# An antibody interface around a cupin proline

A proline sits where a strand gives way to a loop on the target, a cupin domain-containing protein from Halobacteria. In the starting antibody Fv, the heavy-chain binding loops converged on this rigid residue. All structures and binding changes described here were predicted by computer, not measured in the laboratory.

Target sequence: MPKVGIGVTDGPREATINRSEANPLLPEDGGMTVETVTPDELEAAESTPGVVRETVFETANNVMVRSRVAPGTTTGWHHHGDRHVYGYVIEGSGAVEYGSSGGETAETSTGEFFYISPGTVHRDINPTSEETVVLVNFVGTGPAVVNVDGPGAE

Starting Fv: VH: QVQLQQSGPRLVRPSQTLSLTCAISGDSVGRRFVTWSWIRQSPSRGLEWLGRTFYASKWYNDYAVSVKSRITVNPDTSRNQFTLQLNSVTPEDTALYYCARQSYRGGGGAFDYWGQGTLVTVSS VL: QSALTQPASVSGSPGQSITISCTGTSSDVRGADLVSWYQQHPDKAPKVLLYDATRRASGVSSRFSGSKSGNTASLTISGLQAEDQADYHCSSFNAKPLWVFGGGTKLTVL

Predicted starting complex, target first:
């Protein structure tokens, strides 16, 4: 099961996923509604080397992102604080390395799903020669990405 | 225990095709996200990665720019092996050829198992 | 031509520590985070020592350690022994799914 790298930054620090101006926050106080967005309407938000994130929808407790992971990308080590991460691979293949020594691997491909629990240190890898596209929900509150130096207490 | 056993001719004439085989035991050439590479070594160039084949959602092949127009790397799942074919060789292709496995398990993609090496001389 | 630069040779006496550097010299080479290190004795295939710049492969002595800073990774061998005399290679993965190797470093144990 991949993942998609979500780290925004430079060394260990917290980051927040920014919304694109093309994808405004859904109304807090609207009545019942249905909202749609086309891929053409998505704009890149904050990104890290090799990963472009496009905010699809954002509500009080969830940020839905479409992430595009360039060929050969390996992200830095990170976790998502208190947020739960639910993912689906739209196209491509990827891997997530995790575990206290970094030796565990979860691999996913087109049409497969993944979940990353709060506080789980991991990194995301696209070892292929093609872009990988993933839909990700960051459920919860607080910082979306906390970069760390490595797995476990490294 | 993973082992890589190489075979193939050691002398090839200029303009001909160099072909080598790497047989795998203790692993599968089709195992997802494990890559199978060819690497060569010469005194003038050191170690030089040539290309790979691997399976993820499909079979992928990637080749070094320097040989991209002449190289093919093919898996053979029925015999659990993979091959190198390098066309139109010249004396500059004289080198010690290795096959190697690479796994993304445990980090950045190191070549953790190597074949024994095949010294190929390209000479008329 | 290698995109990774290593010194051509280094030497040390038994019991000493030595360090071998590996520096990216091309815009296509990522930083030091994805460097792996290999030991190669004469007439033998390379053997992986370190991956991810700092992590030891299984069965590798704790005398071998790695570090990184910017675009430079370093291999340190402490408590040099005669059998450490070998060639040492670094490699890295660039963004055009290519693997590159350094030019190699010959270690002589005096």
């Amino acid at each position: 099961m991949p993942k998609v790298g979500i780290g925004v930054t430079d060394g260990p620090r917290e980051a927040t996923i920014n919304r694109s101006e093309a994808n405004p926050l859904l109304p807090e106080d609207g009545g019942m509604t249905v909202e749609t967005v086309t891929p053409d309407e998505l704009e890149a938000a904050e990104s890290t080397p090799g990963v472009v994130r496009e905010t699809v929808f954002e509500t009080a407790n969830n940020v839905m992102v479409r992430s595009r992971v360039a060929p050969g990308t390996t992200t830095g080590w990170h976790h998502h604080g208190d947020r739960h991460v639910y993912g689906y691979v739209i196209e491509g293949s990827g891997a997530v390395e995790y575990g206290s020594s970094g030796g565990e691997t979860a691999e996913t491909s087109t049409g497969e799903f993944f979940y990353i629990s709060p506080g789980t240190v991991h990194r995301d890898i696209n070892p292929t020669s093609e872009e990988t596209v993933v839909l990700v929900n960051f459920v919860g509150t607080g910082p979306a990405v906390v970069n760390v130096d490595g797995p476990g207490a490294e | 225990q993973v082992q890589l056993q190489q075979s193939g001719p050691r002398l090839v004439r200029p303009s001909q095709t160099l072909s080598l085989t790497c047989a795998i035991s203790g692993d599968s050439v089709g195992r997802r996200f494990v890559t199978w590479s060819w690497i060569r070594q010469s005194p003038s160039r050191g170690l030089e990665w040539l290309g790979r084949t691997f399976y993820a959602s499909k079979w992928y092949n990637d080749y070094a720019v320097s040989v991209k127009s002449r190289i093919t790397v093919n898996p053979d799942t029925s015999r659990n092996q993979f091959t190198l074919q390098l066309n139109s060789v010249t004396p500059e292709d004289t080198a010690l050829y290795y096959c190697a496995r690479q796994s993304y398990r445990g980090g950045g993609g190191a070549f953790d198992y190597w074949g024994q090496g095949t010294l190929v001389t390209v000479s008329s | 031509q290698s995109a990774l630069t290593q010194p051509a040779s280094v030497s040390g006496s038994p019991g000493q520590s030595i360090t071998i550097s590996c520096t990216g010299t091309s815009s296509d080479v990522r930083g030091a985070d994805l460097v792996s290190w290999y030991q190669q004795h004469p007439d033998k295939a390379p053997k992986v020592l370190l991956y991810d710049a700092t992590r030891r492969a299984s069965g590798v002595s704790s005398r071998f350690s790695g570090s990184k800073s910017g675009n430079t990774a370093s291999l340190t061998i402490s408590g040099l022994q005669a059998e450490d005399q070998a060639d040492y290679h670094c490699s890295s993965f660039n963004a055009k799914p290519l693997w590159v190797f350094g030019g190699g470093t010959k270690l002589t144990v005096l």

Antibody residues are marked VH or VL and numbered sequentially along each chain, without an antibody numbering scheme. Residues with no chain label belong to the target.

The proline, Pro127, lay against VH Phe33 and VH Tyr104, while its backbone accepted a hydrogen bond from VH Arg52. Salt bridges joined VH Lys58 to Glu130 and VL Asp52 to Arg123, and the light chain also covered Gly72 and Thr74. Each design was made from, and compared with, the best one so far, called the baseline.

## CDR-H3, CDR-H2 and the light-chain loops

Design 1, VH Val29→Ile + VH Gly107→Ala + VL Arg30→Gly + VL Arg55→Lys, ranked far worse than the start. The backbone of VH Gly107 had hydrogen-bonded to Glu97, and VL Arg55 to the backbone of Ser101, while the other mutated residues had no stable contact. The variant could not be placed reliably on the target. An added methyl group or a shorter basic side chain may have disturbed those bonds, but neither was tested alone.

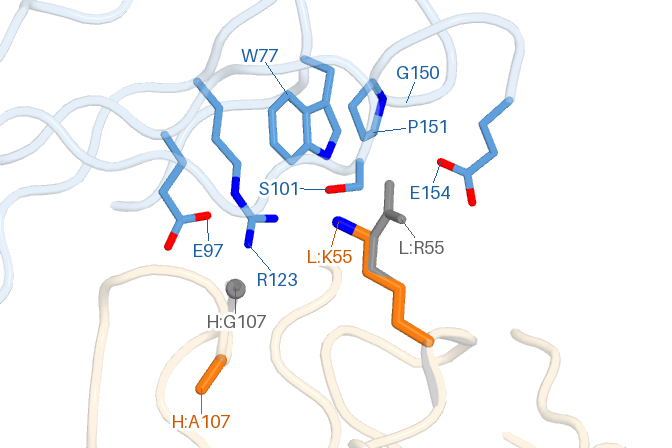
VL Arg55→Lys and VH Gly107→Ala, overlaid on the baseline pose near Glu97 and Ser101, with old side chains gray, new ones orange and target residues blue. In every panel, a dashed line is a polar contact in that particular model; the text goes by what most predictions agree on, which may be fewer bonds.

Design 2 combined VH Ser57→Thr + VH Tyr104→Asn + VL Arg55→Ser and gave a large predicted loss. VH Ser57 had hydrogen-bonded to Ser93, and the VH Tyr104 ring had covered Ile125 and Pro127. A small polar amide is a plausible misfit for that nonpolar patch, and serine lacks arginine's reach toward Ser101. With no dependable model of the complex, both explanations remained inferences.

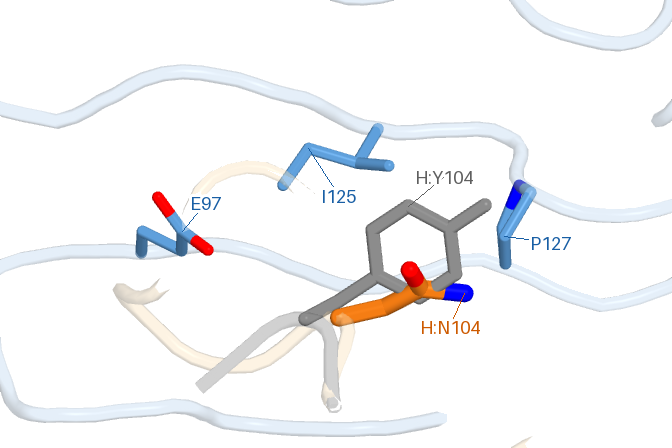
VH Tyr104→Asn, overlaid on the baseline pose beside Glu97, Ile125 and Pro127.

With VH Tyr104→Phe + VL Gly31→Tyr + VL Arg55→Lys + VL Asn94→Thr, design 3 ranked far worse, and its binding position was uncertain. Phenylalanine preserved the ring that had faced Ile125 and Pro127, and VL Gly31 and VL Asn94 had held no steady contacts. The cost could have come from the missing hydroxyl, the altered partner for Ser101 or reshaped light-chain loops.

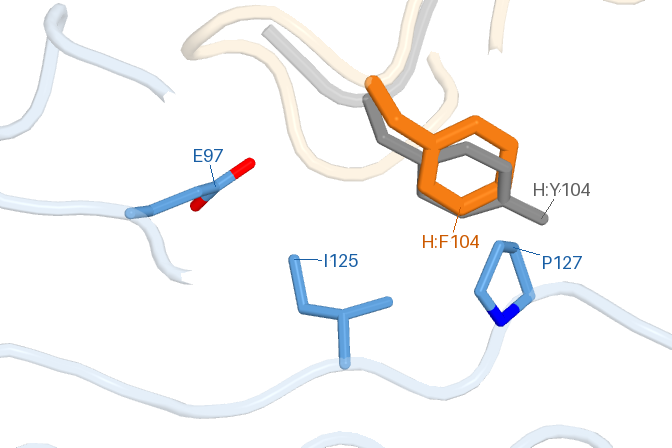
VH Tyr104→Phe with Glu97, Ile125 and Pro127.

Design 4 carried only VH Ala56→Glu, a large predicted loss. Alanine had just brushed Ser93, Ser109 and Thr128, and no reliable complex emerged with glutamate. The longer, charged side chain was poorly tolerated in this background, although those faint contacts did not show why.

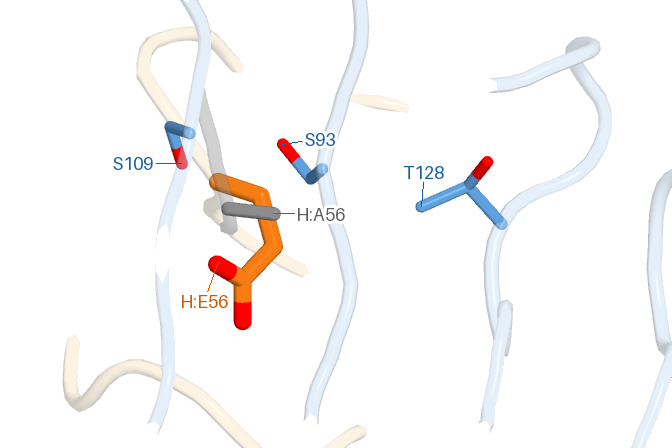
VH Ala56→Glu, overlaid on the baseline pose among Ser93, Ser109 and Thr128.

VH Arg105→Asn + VH Gly107→Gln made design 5, which ranked far worse and had no well-defined placement. VH Arg105 had grazed Glu97 and Thr105, close to the backbone bond from VH Gly107 to Glu97. Removing a positive charge beside an acid may have hurt, as may replacing glycine, which permits backbone shapes that other residues resist.

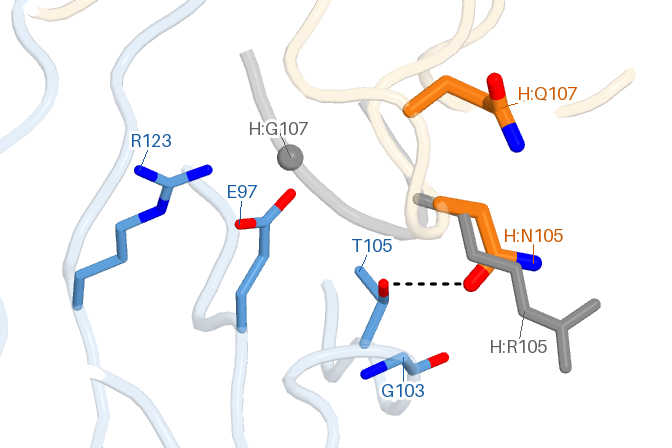
VH Arg105→Asn and VH Gly107→Gln near Glu97, Thr105 and Arg123.

Design 6, VH Ala56→Ser + VH Ser57→Tyr + VH Lys58→Asn + VL Ala95→Trp, brought a large predicted loss, so the start remained the baseline. The mutations removed the charge paired with Glu130 and the serine bonded to Ser93, and put a bulky ring where alanine had skimmed Pro71. Lost polar contacts and crowding were both possible causes, but the modelled complex was too uncertain to separate them.

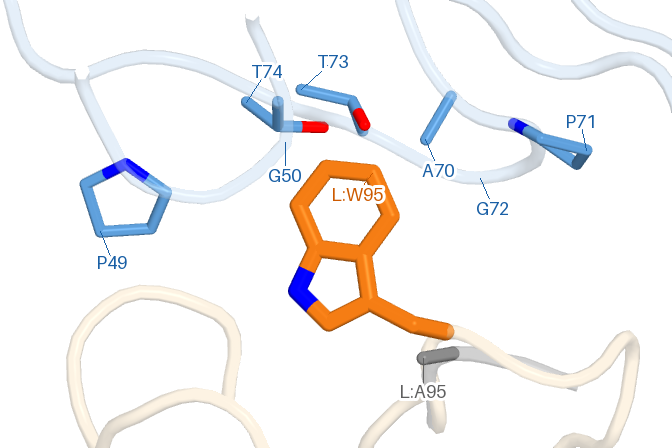
VL Ala95→Trp, overlaid on the baseline pose near Pro71, Gly72 and Thr74.

## The Gly72–Thr74 strand and the Thr128 loop

In design 7, VL Phe93→Gln produced a predicted gain and became the baseline. Phenylalanine had rested against Gly72, whereas glutamine hydrogen-bonded to its backbone. Glycine leaves its main chain accessible, which probably suited an amide better than a ring. VL Pro97 also settled against Gly72, while the bond from VH Gly107 to Glu97 disappeared.

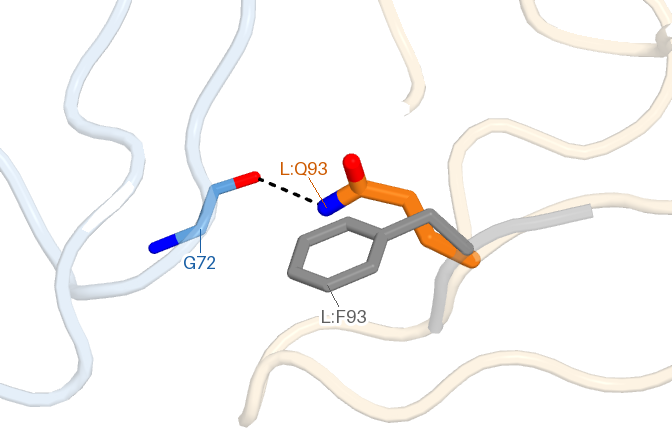
VL Phe93→Gln beside Gly72.

Design 8, VH Tyr60→Asp + VL Arg55→Lys, ranked far worse than this new baseline and could not be positioned with confidence. VH Tyr60 had lain against Thr128 and Glu130, whereas VL Arg55 now only skirted Trp77, Ser101 and Pro151. Aspartate may have sacrificed packing and repelled Glu130, but the lysine, also present in designs 1 and 3, could have contributed.

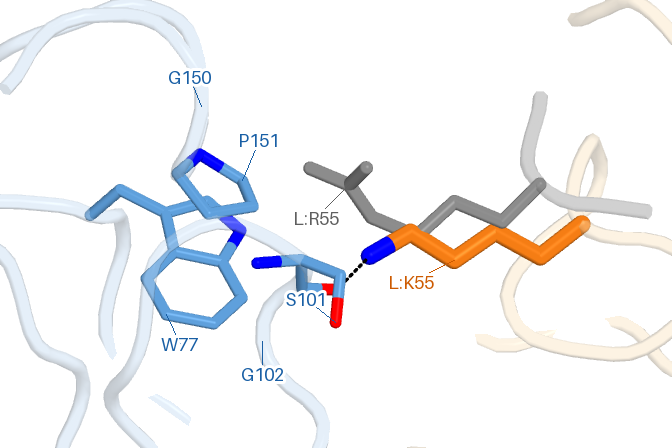
VL Arg55→Lys near Trp77, Ser101 and Pro151.

Design 9 repeated VH Ala56→Glu on the current baseline and again ranked far worse. Light contacts with Ser93, Ser109 and Thr128 gave way to an uncertain complex. The glutamine at VL 93 had evidently not made this mutation tolerable.

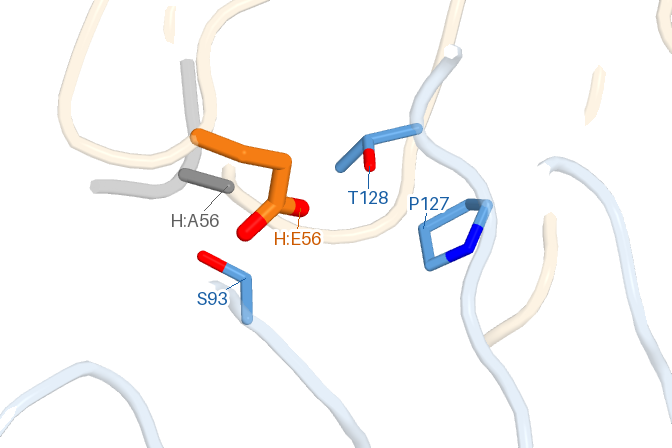
VH Ala56→Glu with Ser93, Pro127 and Thr128.

VL Leu34→Tyr, in design 10, gave a predicted loss and was dropped. Tyrosine kept leucine's packing against Thr74 and added a hydrogen bond to that residue's backbone. The contacts alone did not explain the loss, a reminder that an extra hydrogen bond need not improve a design.

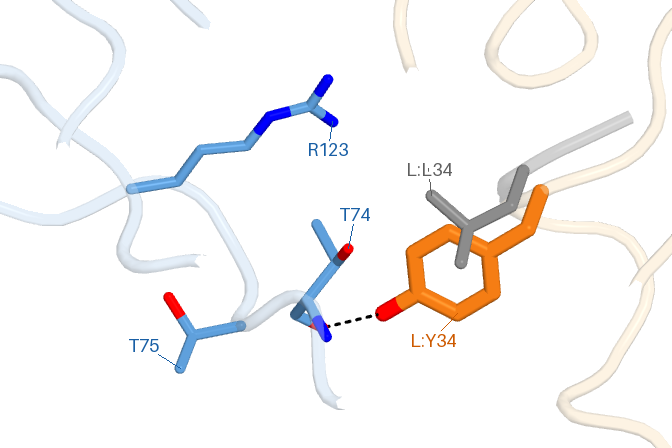
VL Leu34→Tyr near Thr74, Thr75 and Arg123.

## The surface around Ser93 and Glu107

Design 11, VH Phe33→Leu + VH Val34→Ile + VH Ala56→Leu + VL Lys96→Gly, ranked better, and all its mutations were carried forward. VH Phe33 had spanned Ser93, Gly94, Ala95, Glu107 and Pro127. The smaller VH Leu33 kept Ala95 and Glu107, while VH Leu56 took over the rest. VH Ile34 made no steady contact, and VL Gly96 only brushed Pro71 and Gly72.

Elsewhere, VH Arg32 gained packing against Glu107, as did VL Gln93 against Gly72, and the VH Gly106 backbone bonded to Glu97. The salt bridge from VH Arg32 to Glu112 was lost, along with hydrogen bonds from the VH Ser57 backbone to Ser93 and from VH Asp62 to Ser129. Sharing the surface between the leucines may have improved the fit, though no mutation was isolated.

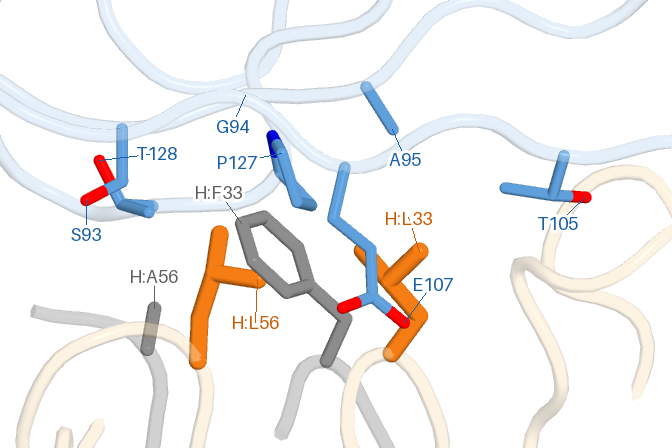
VH Phe33→Leu and VH Ala56→Leu with Ser93, Gly94, Ala95, Glu107 and Pro127.

VH Arg32→Phe + VH Phe54→Tyr + VL Gly96→Leu left design 12 about level with the baseline, which stayed in place. VH Phe32 lay against Glu107 without arginine's salt bridge, VH Tyr54 kept the contact with Thr128, and VL Leu96 found no stable partner. New hydrogen bonds to Ser93, from VH Tyr60 and the VH Leu56 backbone, may have offset the loss of other contacts with Glu107 and Ile125.

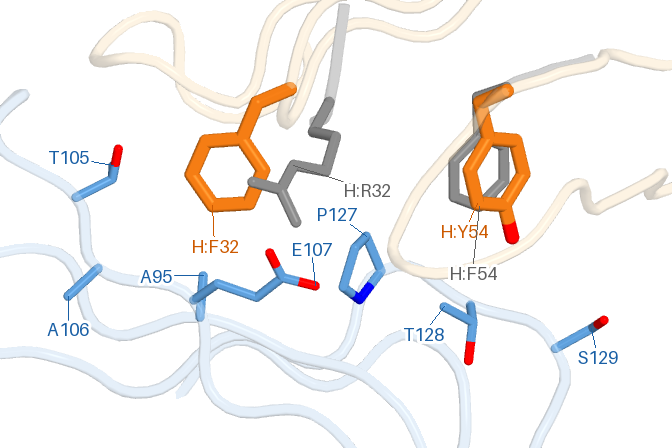
VH Arg32→Phe and VH Phe54→Tyr near Glu107, Pro127 and Thr128.

Design 13 introduced VH Arg32→His + VH Phe54→Leu, a predicted gain that made it the baseline. Histidine stayed against Glu107, replacing the salt bridge with a hydrogen bond, and leucine met Pro127 where phenylalanine had met Thr128. VH Asp62 regained its bond to Ser129, while VH Tyr104 lost contact with Ile125. The aliphatic side chain may have suited the proline ring, but either mutation could have supplied the gain.

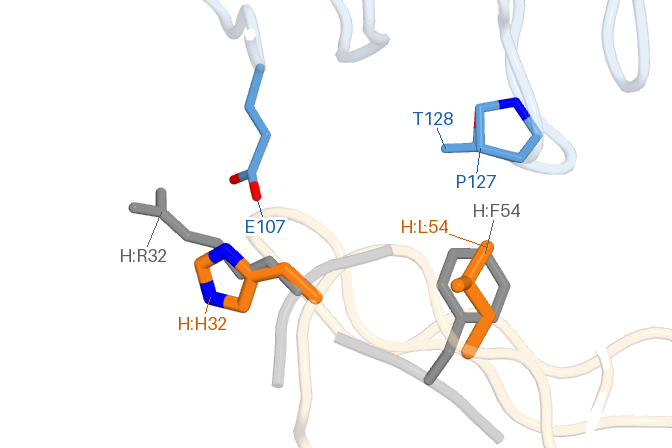
VH Phe54→Leu and VH Arg32→His with Glu107, Pro127 and Thr128.

With VH His32→Arg + VH Leu56→Glu + VH Ser57→Glu, design 14 ranked better and was adopted in turn. The restored arginine formed a salt bridge with Glu107 and hydrogen-bonded to Ser93 and the backbones of Gly94 and Thr108. VH Glu56 kept leucine's packing against Ser93 and Pro127, exchanged Gly94 for Thr128, and bonded to Ser93. VH Glu57 lay along Ser93 and Ser109, trading serine's bond to Ser93 for bonds to the side chain and backbone of Thr110. VH Tyr104 also recovered Ile125, and VH Tyr60 bonded to Glu130.

Carboxylates readily accept hydrogen bonds from serine and threonine, which may explain the fit. Yet glutamate at VH 56 had caused large predicted losses in designs 4 and 9. Its effect therefore seemed to depend on its surroundings, perhaps the changed residues at VH 33, 54 or 57.

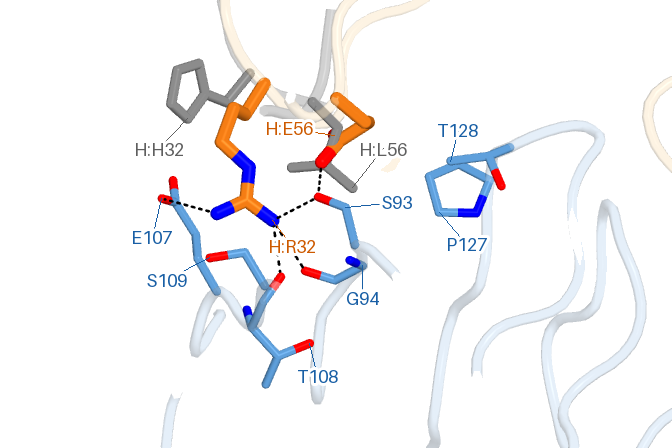
VH Leu56→Glu and VH His32→Arg among Ser93, Gly94, Glu107, Thr108 and Pro127.

## The Thr74, Arg123 and Glu130 contacts

Design 15, VH Gly108→Trp + VL Leu34→Ser, ranked worse and was set aside. Despite its size, tryptophan merely grazed Arg123, as glycine had, while serine gave up leucine's packing against Thr74. Heavy-chain contacts with Ser93, Gly94 and Thr110 also thinned. Uncovering Thr74 was a plausible cause, though the tryptophan may also have strained its loop.

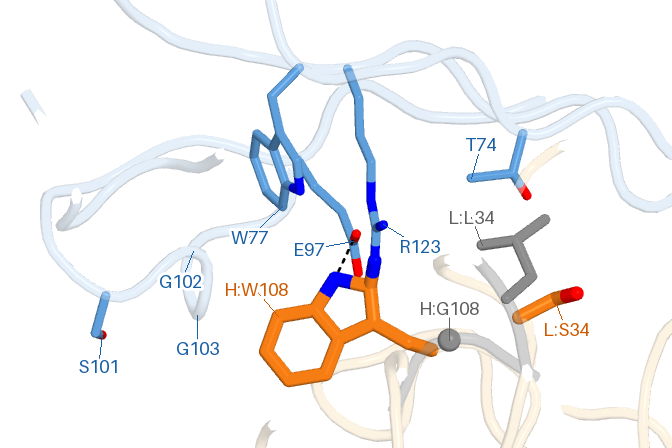
VH Gly108→Trp and VL Leu34→Ser near Thr74, Glu97 and Arg123.

In design 16, VH Lys58→Ile + VL Leu34→Gln left the ranking essentially unchanged, and the baseline stood. Isoleucine lost the salt bridge to Glu130, and the bond from VH Tyr60 to that residue went too. Glutamine maintained packing against Thr74 and bonded to its backbone. Either the effects cancelled or neither mattered much.

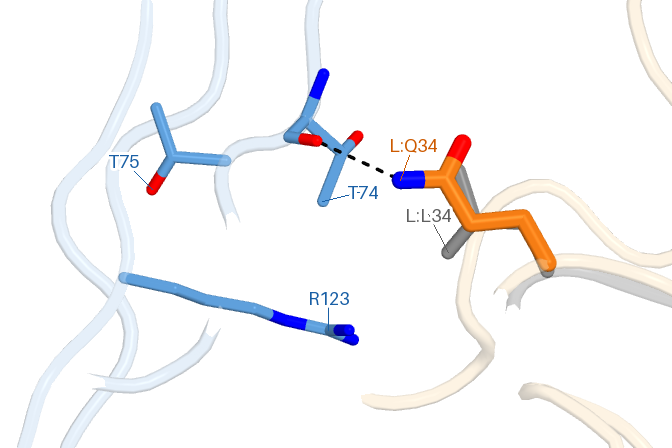
VL Leu34→Gln beside Thr74, Thr75 and Arg123.

## The whole interface

Design 14 was the best overall, ranking far better than the start, with a confidently predicted interface. Its net mutations were VH Phe33→Leu + VH Val34→Ile + VH Phe54→Leu + VH Ala56→Glu + VH Ser57→Glu + VL Phe93→Gln + VL Lys96→Gly.

Final Fv: VH: QVQLQQSGPRLVRPSQTLSLTCAISGDSVGRRLITWSWIRQSPSRGLEWLGRTLYEEKWYNDYAVSVKSRITVNPDTSRNQFTLQLNSVTPEDTALYYCARQSYRGGGGAFDYWGQGTLVTVSS VL: QSALTQPASVSGSPGQSITISCTGTSSDVRGADLVSWYQQHPDKAPKVLLYDATRRASGVSSRFSGSKSGNTASLTISGLQAEDQADYHCSSQNAGPLWVFGGGTKLTVL

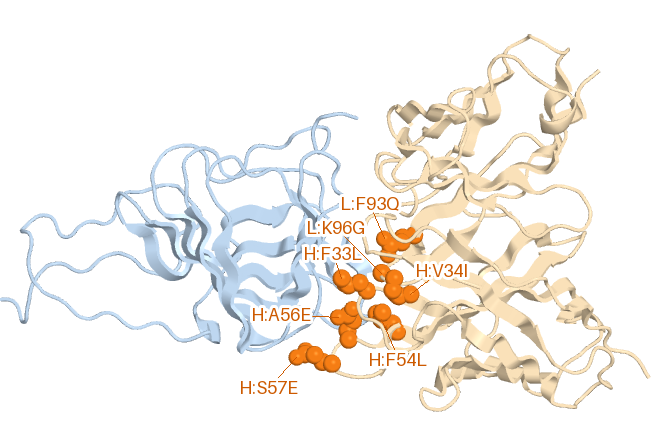
The final complex, with the target pale blue, the antibody pale orange and side chains that differ from the start as orange spheres.

The predictions favored nonpolar packing bordered by hydrogen bonds. VH Leu54 and VH Tyr104 covered Pro127, VH Leu33 lay over Gly94 and Ala95, and VH Tyr60 ran along Thr128 to Glu130. Beside them, arginines at VH 32 and 105 paired with Glu107, and glutamates at VH 56 and 57 engaged Ser93 and Thr110. The heavy-chain gains came only in combinations, so these residues were supported as a set.

On the light chain, the predictions favored an amide at VL 93 for the Gly72 backbone, the only gain traced to a single mutation. At VL 34, medium-sized leucine or glutamine appeared to suit Thr74 better than tyrosine or serine.

They disfavored glutamate at VH 56 among its original heavy-chain neighbors. Every design that replaced VH Tyr60, VH Tyr104, VH Gly107 or VL Arg55 also ranked far worse. Those mutations always came with others, but the cautious reading of the predictions was to leave these residues in place.